User: The target is a BrnT family toxin from Sphingobium fuliginis: MEVESDPAKDATNIAKHGVSLQAAERFDWDTALVVEDDRFDYGEMRFYAVGYIGDRLHTLIYADGSHEDAVRAISLWPSTRAEVKRYEA

The starting minibinder is: RQRVKARSLRAGRKAARVLRRVRGLSPEERRVLRAIASTPPTRTRQGYVYELPPGISIDSQLAALSLVRAA

Predicted structure:
């Protein structure tokens, strides 16, 4: 899975969460839980994923990338306690 | 419109098993599980995509998917 990102979004994500969107290249899709993020009309389909980067769960907001083997990372943060609980349920 | 992804076609049978065996499921969790158990998915390179009824919280979708994965 190839990861694409907007440099401005990456800078914002680092400032807010301390994590680069490029870390999504190490996201473990095999064990991730993925749902559509329809909480707002984004003008595109977005997904809400909870999965591991290394040994820590992270939450990734992403959209389809420019081609079939790519995703576009939008936001990435270490999963909250609530998200970890849902993942481990 | 709401969608969830699963890694295999077995998600339907697993969702049915969860519905039979797991107690205390919320109404929203049950709706997700029933949709996965009864709806044919679309195959993608990223797995199998299931359509859900609208109005289900992300928390309930994640909880239901975790139960399916474990089943």
């Amino acid at each position: 899975m190839e990861v694409e990102s907007d440099p401005a979004k990456d800078a914002t994500n680092i400032a807010k969460h301390g994590v680069s969107l490029q870390a999504a290249e190490r996201f473990d899709w095999d064990t991730a839980l993925v749902v559509e993020d329809d909480r707002f009309d984004y003008g595109e389909m977005r997904f809400y994923a909870v999965g591991y980067i290394g040994d820590r769960l992270h939450t990734l907001i992403y959209a389809d990338g420019s081609h079939e083997d790519a995703v576009r990372a939008i936001s990435l943060w270490p999963s909250t306690r609530a998200e970890v609980k849902r993942y481990e349920a | 419109r709401q969608r969830v992804k699963a890694r295999s076609l077995r998600a339907g049978r697993k969702a049915a098993r969860v519905l039979r065996r797991v107690r205390g499921l919320s109404p929203e969790e049950r709706r997700v599980l029933r949709a996965i158990a009864s709806t044919p998915p679309t195959r993608t390179r990223q797995g199998y995509v299931y359509e859900l009824p609208p109005g289900i919280s992300i928390d309930s979708q994640l909880a239901a998917l975790s139960l399916v994965r474990a089943a």

Every structure and outcome here is a model's prediction, not a laboratory measurement.

What does changing the binder's arginine 3 to valine do?

Advisor: Predicted binding is essentially unchanged. Arg3, in the first strand, forms a backbone hydrogen bond and a salt bridge with target Glu36. Valine keeps the backbone pairing and packs against Glu36, while binder Arg45 gains a salt bridge to target Glu68, perhaps offsetting the lost one. The starting design remains the baseline.

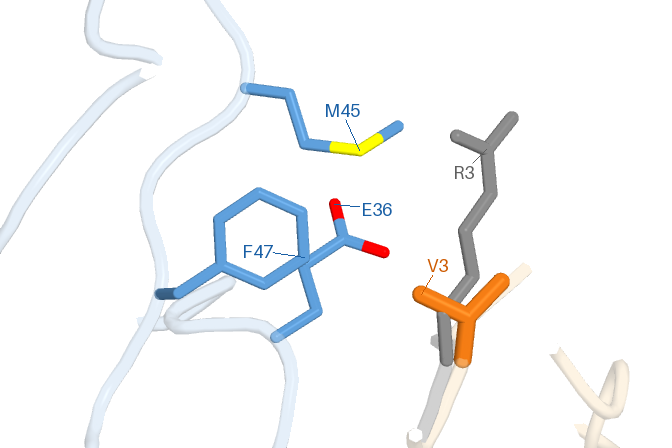
Arginine 3 to valine near Glu36, Met45 and Phe47, with the old side chain gray, the new one orange and target residues blue. Here and below, any dashes link polar atoms that lie close in one sampled model; the discussion ignores those that don't recur across predictions.

User: What about lysine 5 to serine?

Advisor: This variant is predicted to bind more weakly and is dropped. On the same strand, Lys5 lies against target Val34 and Phe47 and hydrogen-bonds to Tyr62. Serine retains only the backbone bond to Val34, probably being too short for the rest. Binder Leu62 also loses contact with target Val50.

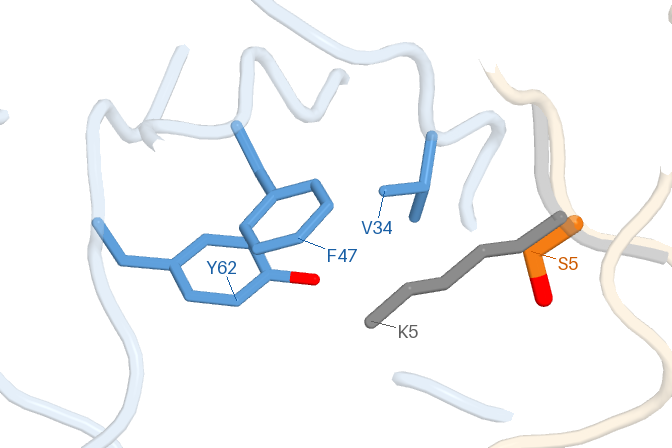
Lysine 5 to serine, with target Val34, Phe47 and Tyr62.

User: And leucine 62 to phenylalanine?

Advisor: The replacement is computed to be favorable. From the third helix, Leu62 rests on target Leu33, Tyr48 and Val50. Phenylalanine also reaches Val35 and Arg86, suggesting that the ring fills this largely hydrophobic patch better. That apparently outweighs the contacts lost by binder Ile58 and Ser66. This becomes the baseline.

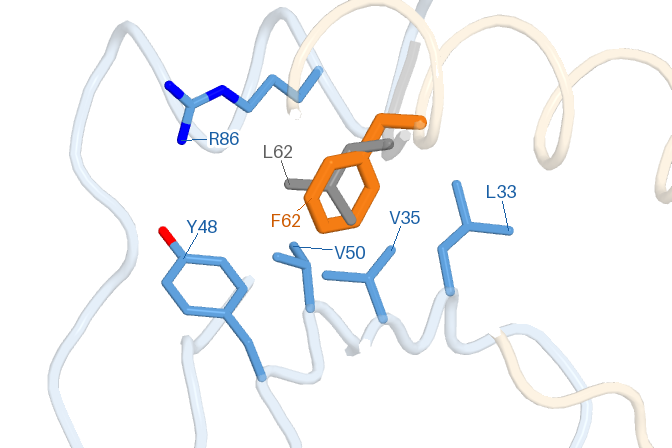
Leucine 62 to phenylalanine, with target Leu33, Val35, Tyr48, Val50 and Arg86.

User: How does a variant fare with glutamine 2 to arginine, lysine 5 to glycine, arginine 7 to histidine and isoleucine 58 to valine?

Advisor: Predicted binding is greatly reduced, with no reliable placement of the binder. In the baseline, Gln2 only grazes the target, but Lys5 adds a salt bridge with target Asp64 to its earlier contacts, Arg7 pairs with Asp30, and Ile58 leans on Val35. Losing the charges could matter, as could glycine loosening the strand, but the effects cannot be separated. None is kept.

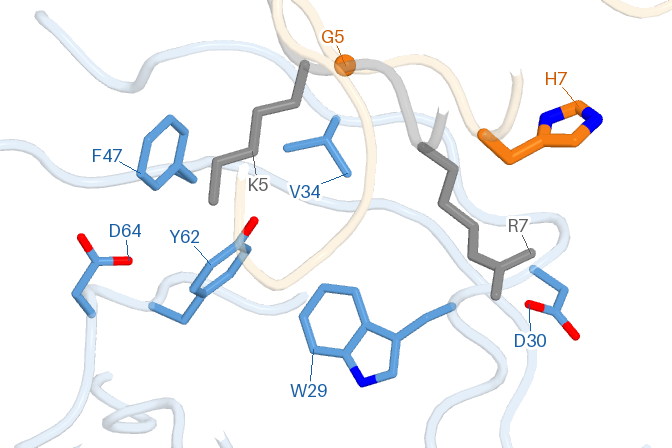
Lysine 5 to glycine and arginine 7 to histidine, with target Trp29, Asp30, Val34, Phe47, Tyr62 and Asp64.

User: What happens with arginine 3 to leucine?

Advisor: It is predicted to destabilize the complex, so Arg3 stays. Leucine preserves the backbone pairing and the packing on target Glu36 and Met45, but cannot form the salt bridge. Binder Ser66 regains a hydrogen bond to target Tyr87. Charge alone is an incomplete explanation, since valine is tolerated in the starting design; its β-branched shape may suit a strand better.

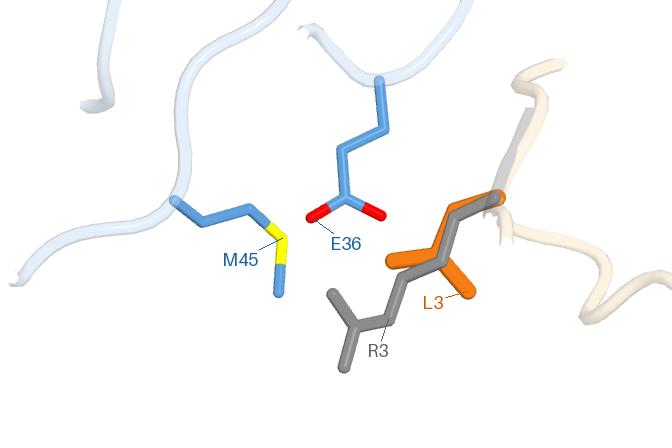
Arginine 3 to leucine, with target Glu36 and Met45.

User: And arginine 1 to methionine?

Advisor: The prediction is about level, and the baseline stands. Either residue at the binder's tip only brushes target Glu36 and Asp38, so this charge seems to contribute little.

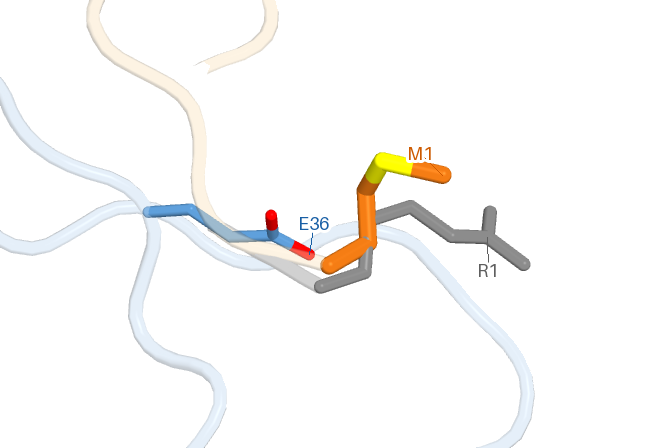
Arginine 1 to methionine, with target Glu36.

User: What about arginine 34 to glutamate?

Advisor: Predicted binding hardly moves, and the replacement is not adopted. Neither side chain, in the binder's second helix, makes lasting contact with the target, which probably explains why reversing the charge is tolerated.

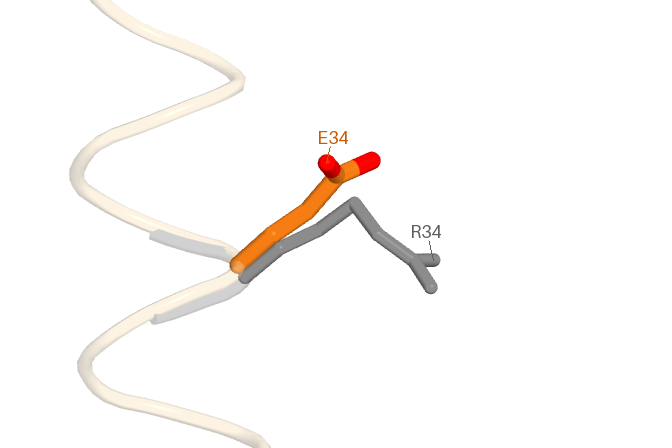
Arginine 34 to glutamate, with no target residue near enough to draw.

User: Suppose we combine arginine 1 to lysine, lysine 5 to alanine, glutamine 46 to arginine and aspartate 59 to alanine?

Advisor: The combination is computed to be strongly unfavorable and is discarded, with no dependable binding pose. Arg1 is peripheral, but the binder's loop residue Gln46 touches target Met1 and Val71 and hydrogen-bonds to the backbone of Glu68 and Ala70. The alanines cannot make Lys5's salt bridge to target Asp64 or Asp59's to target Arg86. Shortening Lys5 fits the serine result, though no single replacement can be blamed.

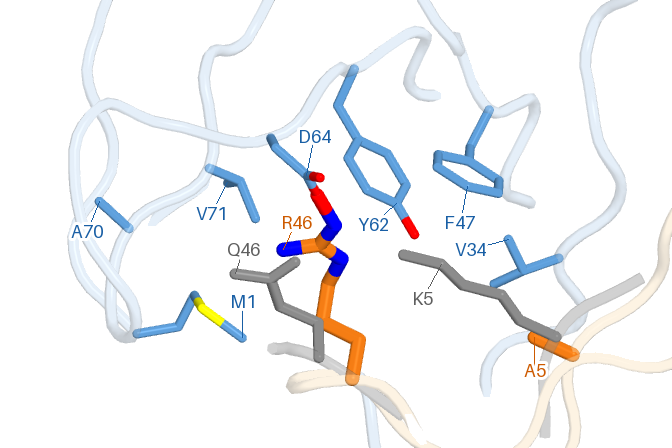
Glutamine 46 to arginine and lysine 5 to alanine, with target Met1, Val34, Phe47, Tyr62, Asp64, Ala70 and Val71.

User: What does glutamine 2 to leucine do?

Advisor: Predicted binding is reduced, so Gln2 stays. Just before the first strand, glutamine skims target Glu36 and Asp38, whereas leucine settles against Asp38. The contacts give no clear explanation, though a nonpolar group may be a poor neighbor for a carboxylate.

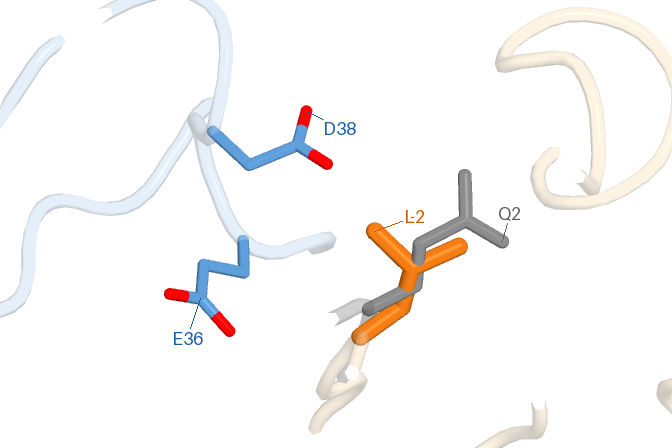
Glutamine 2 to leucine, with target Glu36 and Asp38.

User: And arginine 45 to lysine?

Advisor: It is computed to be roughly neutral, leaving the baseline in place. The binder's Arg45 lies against target His67 and Glu68, loop to loop. Lysine touches only Glu68, while neighboring Gln46 trades contact with target Met1 for Glu68. Either long, positive side chain seems adequate here.

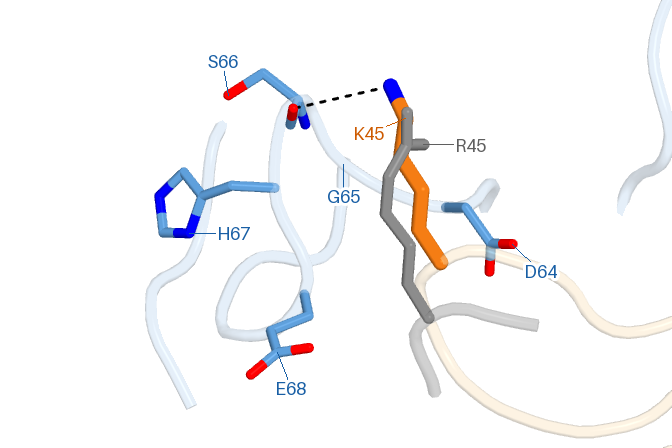
Arginine 45 to lysine, with the target stretch from Asp64 to Glu68.

User: How about leucine 65 to phenylalanine?

Advisor: This variant is predicted to bind far more weakly and is set aside. Leu65, in the third helix, lightly touches target Leu33, Val34 and Val35. With phenylalanine there is no trustworthy pose to inspect, but the ring may crowd the space between helix and target strand.

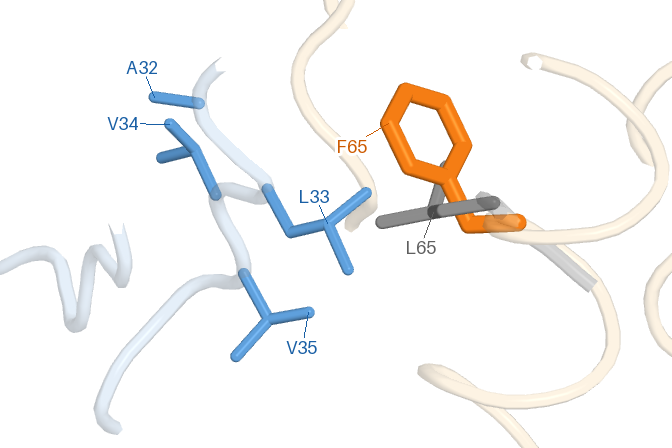
Leucine 65 to phenylalanine, with target Ala32, Leu33, Val34 and Val35.

User: What about valine 4 to alanine?

Advisor: Predicted binding drops sharply, and the binder has no well-defined position. Val4 sits against target Val35, between the residues that pair with the target's strand. Alanine offers less hydrophobic surface and favors strands less, either of which could undermine that pairing. Val4 stays.

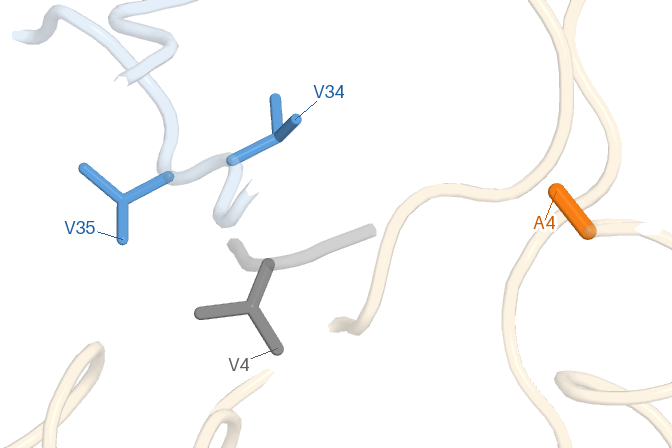
Valine 4 to alanine, laid onto the baseline's pose, with target Val34 and Val35.

User: What comes of arginine 1 to glutamine, arginine 7 to glutamate, glutamine 61 to tryptophan and serine 66 to asparagine?

Advisor: Together they are predicted to destabilize the complex severely, leaving no credible pose, and none is retained. Arg1 and Gln61 make only glancing contacts, Arg7 pairs with target Asp30, and Ser66 hydrogen-bonds to the backbone of target Ala89. Glutamate could repel Asp30, and the larger residues could crowd the third helix's interface, but their individual effects are unknown.

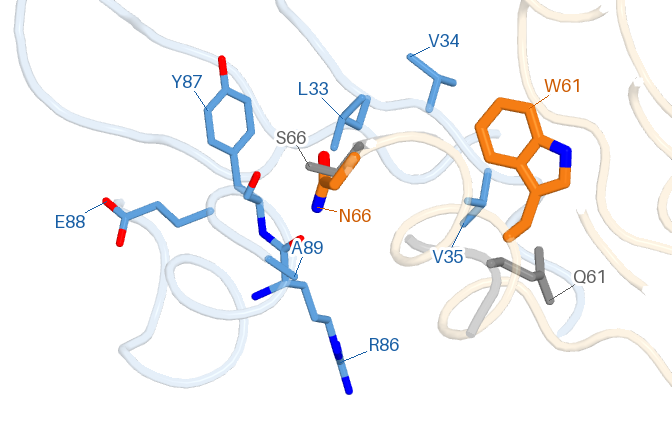
Serine 66 to asparagine and glutamine 61 to tryptophan, laid onto the baseline's pose, with target Leu33 to Val35 and Arg86 to Ala89.

User: And arginine 1 to methionine, glutamate 29 to valine, tyrosine 48 to phenylalanine and alanine 70 to arginine?

Advisor: Predicted binding is improved, and this variant becomes the baseline. Unlike alanine, Arg70 at the end of the third helix hydrogen-bonds to the backbone of target Ala89. Met1 stays peripheral and is neutral on its own. Binder positions 29 and 48, in the second helix and third strand, have no steady target contact before or after. The new bond is a plausible contributor, but effects on the binder's fold cannot be excluded.

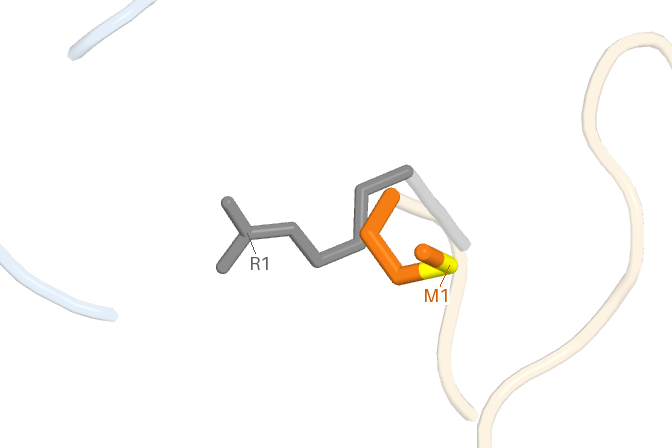
Arginine 1 to methionine, with no target residue close enough to show.

User: What does valine 4 to tyrosine do?

Advisor: It is computed to be highly unfavorable, so Val4 remains. Valine's contact with target Val35 gives way to an unresolved pose. With alanine also faring badly, this site appears to need a side chain of about valine's size and shape.

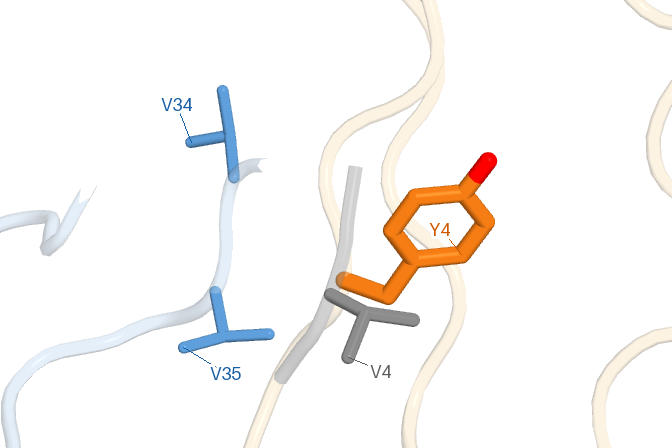
Valine 4 to tyrosine, with target Val34 and Val35.

User: And arginine 3 to glutamate?

Advisor: The variant is predicted to bind much more weakly, lacks a convincing pose and is not kept. Arg3 packs against target Met45 and Glu36 and forms a salt bridge with the latter. Glutamate would put like charges together, which plausibly explains a heavier penalty than with uncharged leucine.

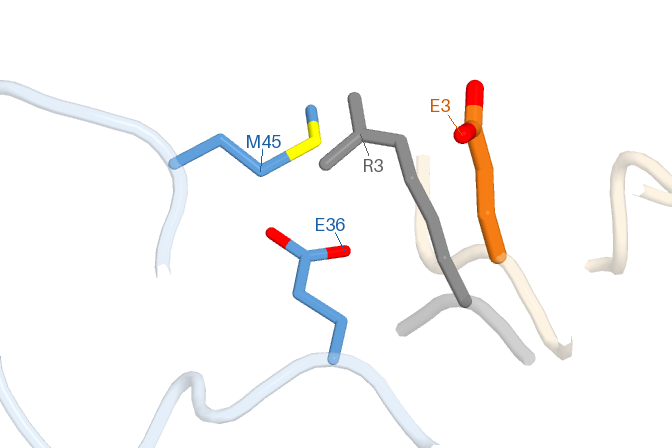
Arginine 3 to glutamate, with target Glu36 and Met45.

User: What about threonine 44 to arginine?

Advisor: This replacement is predicted to stabilize the complex greatly and is carried forward. Thr44, in the second strand, has no lasting target contact. Arginine stretches across target Met45 and Phe47 and forms a salt bridge with Asp64, apparently matching its aliphatic stem to nonpolar surface and its tip to an acid. Binder Arg45 now also pairs with Asp64, and Gln46 hydrogen-bonds to target Asp69, although Lys5 loses its bond to target Tyr62.

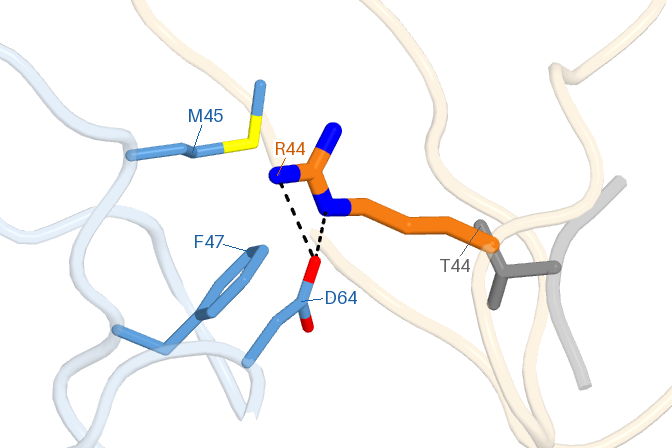
Threonine 44 to arginine, with target Met45, Phe47 and Asp64.

User: Which design is best overall, and what does this target want?

Advisor: The best carries Met1, Val29, Arg44, Phe48, Phe62 and Arg70. It has a confidently modelled interface and is predicted to bind far more tightly than the start: MQRVKARSLRAGRKAARVLRRVRGLSPEVRRVLRAIASTPPTRRRQGFVYELPPGISIDSQFAALSLVRRA

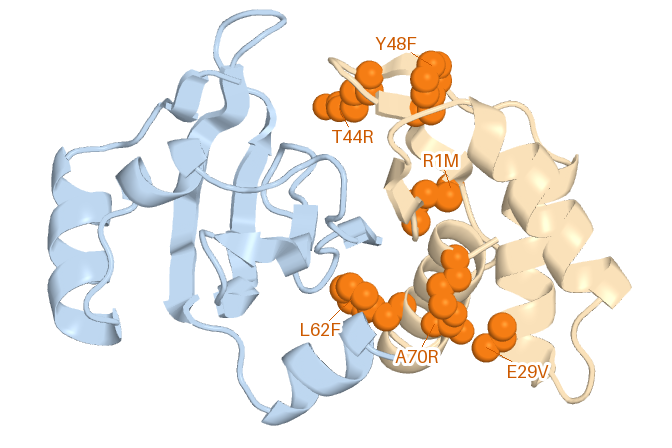
The final complex, with the target pale blue, the binder pale orange and side chains differing from the start as orange spheres.

The predictions favor a binder strand paired with target Val34 to Glu36, carrying arginine at position 3, valine at 4 and a long lysine at 5. They also favor a helix covering the hydrophobic patch of target Leu33, Val35, Tyr48 and Val50, with phenylalanine at 62 flanked by Ile58 and Leu65.

Positive side chains suit the surrounding acids, especially Arg44 at target Asp64, supported by Arg45, with Arg7 at target Asp30. Binder Asp59, Ser66, Arg69 and Arg70 supply polar contacts to the target's C-terminal end, though their separate contributions are untested.

The predictions argue against shrinking or enlarging binder Val4, shortening Lys5, and placing phenylalanine at 65, leucine at 2 or 3, or above all glutamate at 3 beside target Glu36.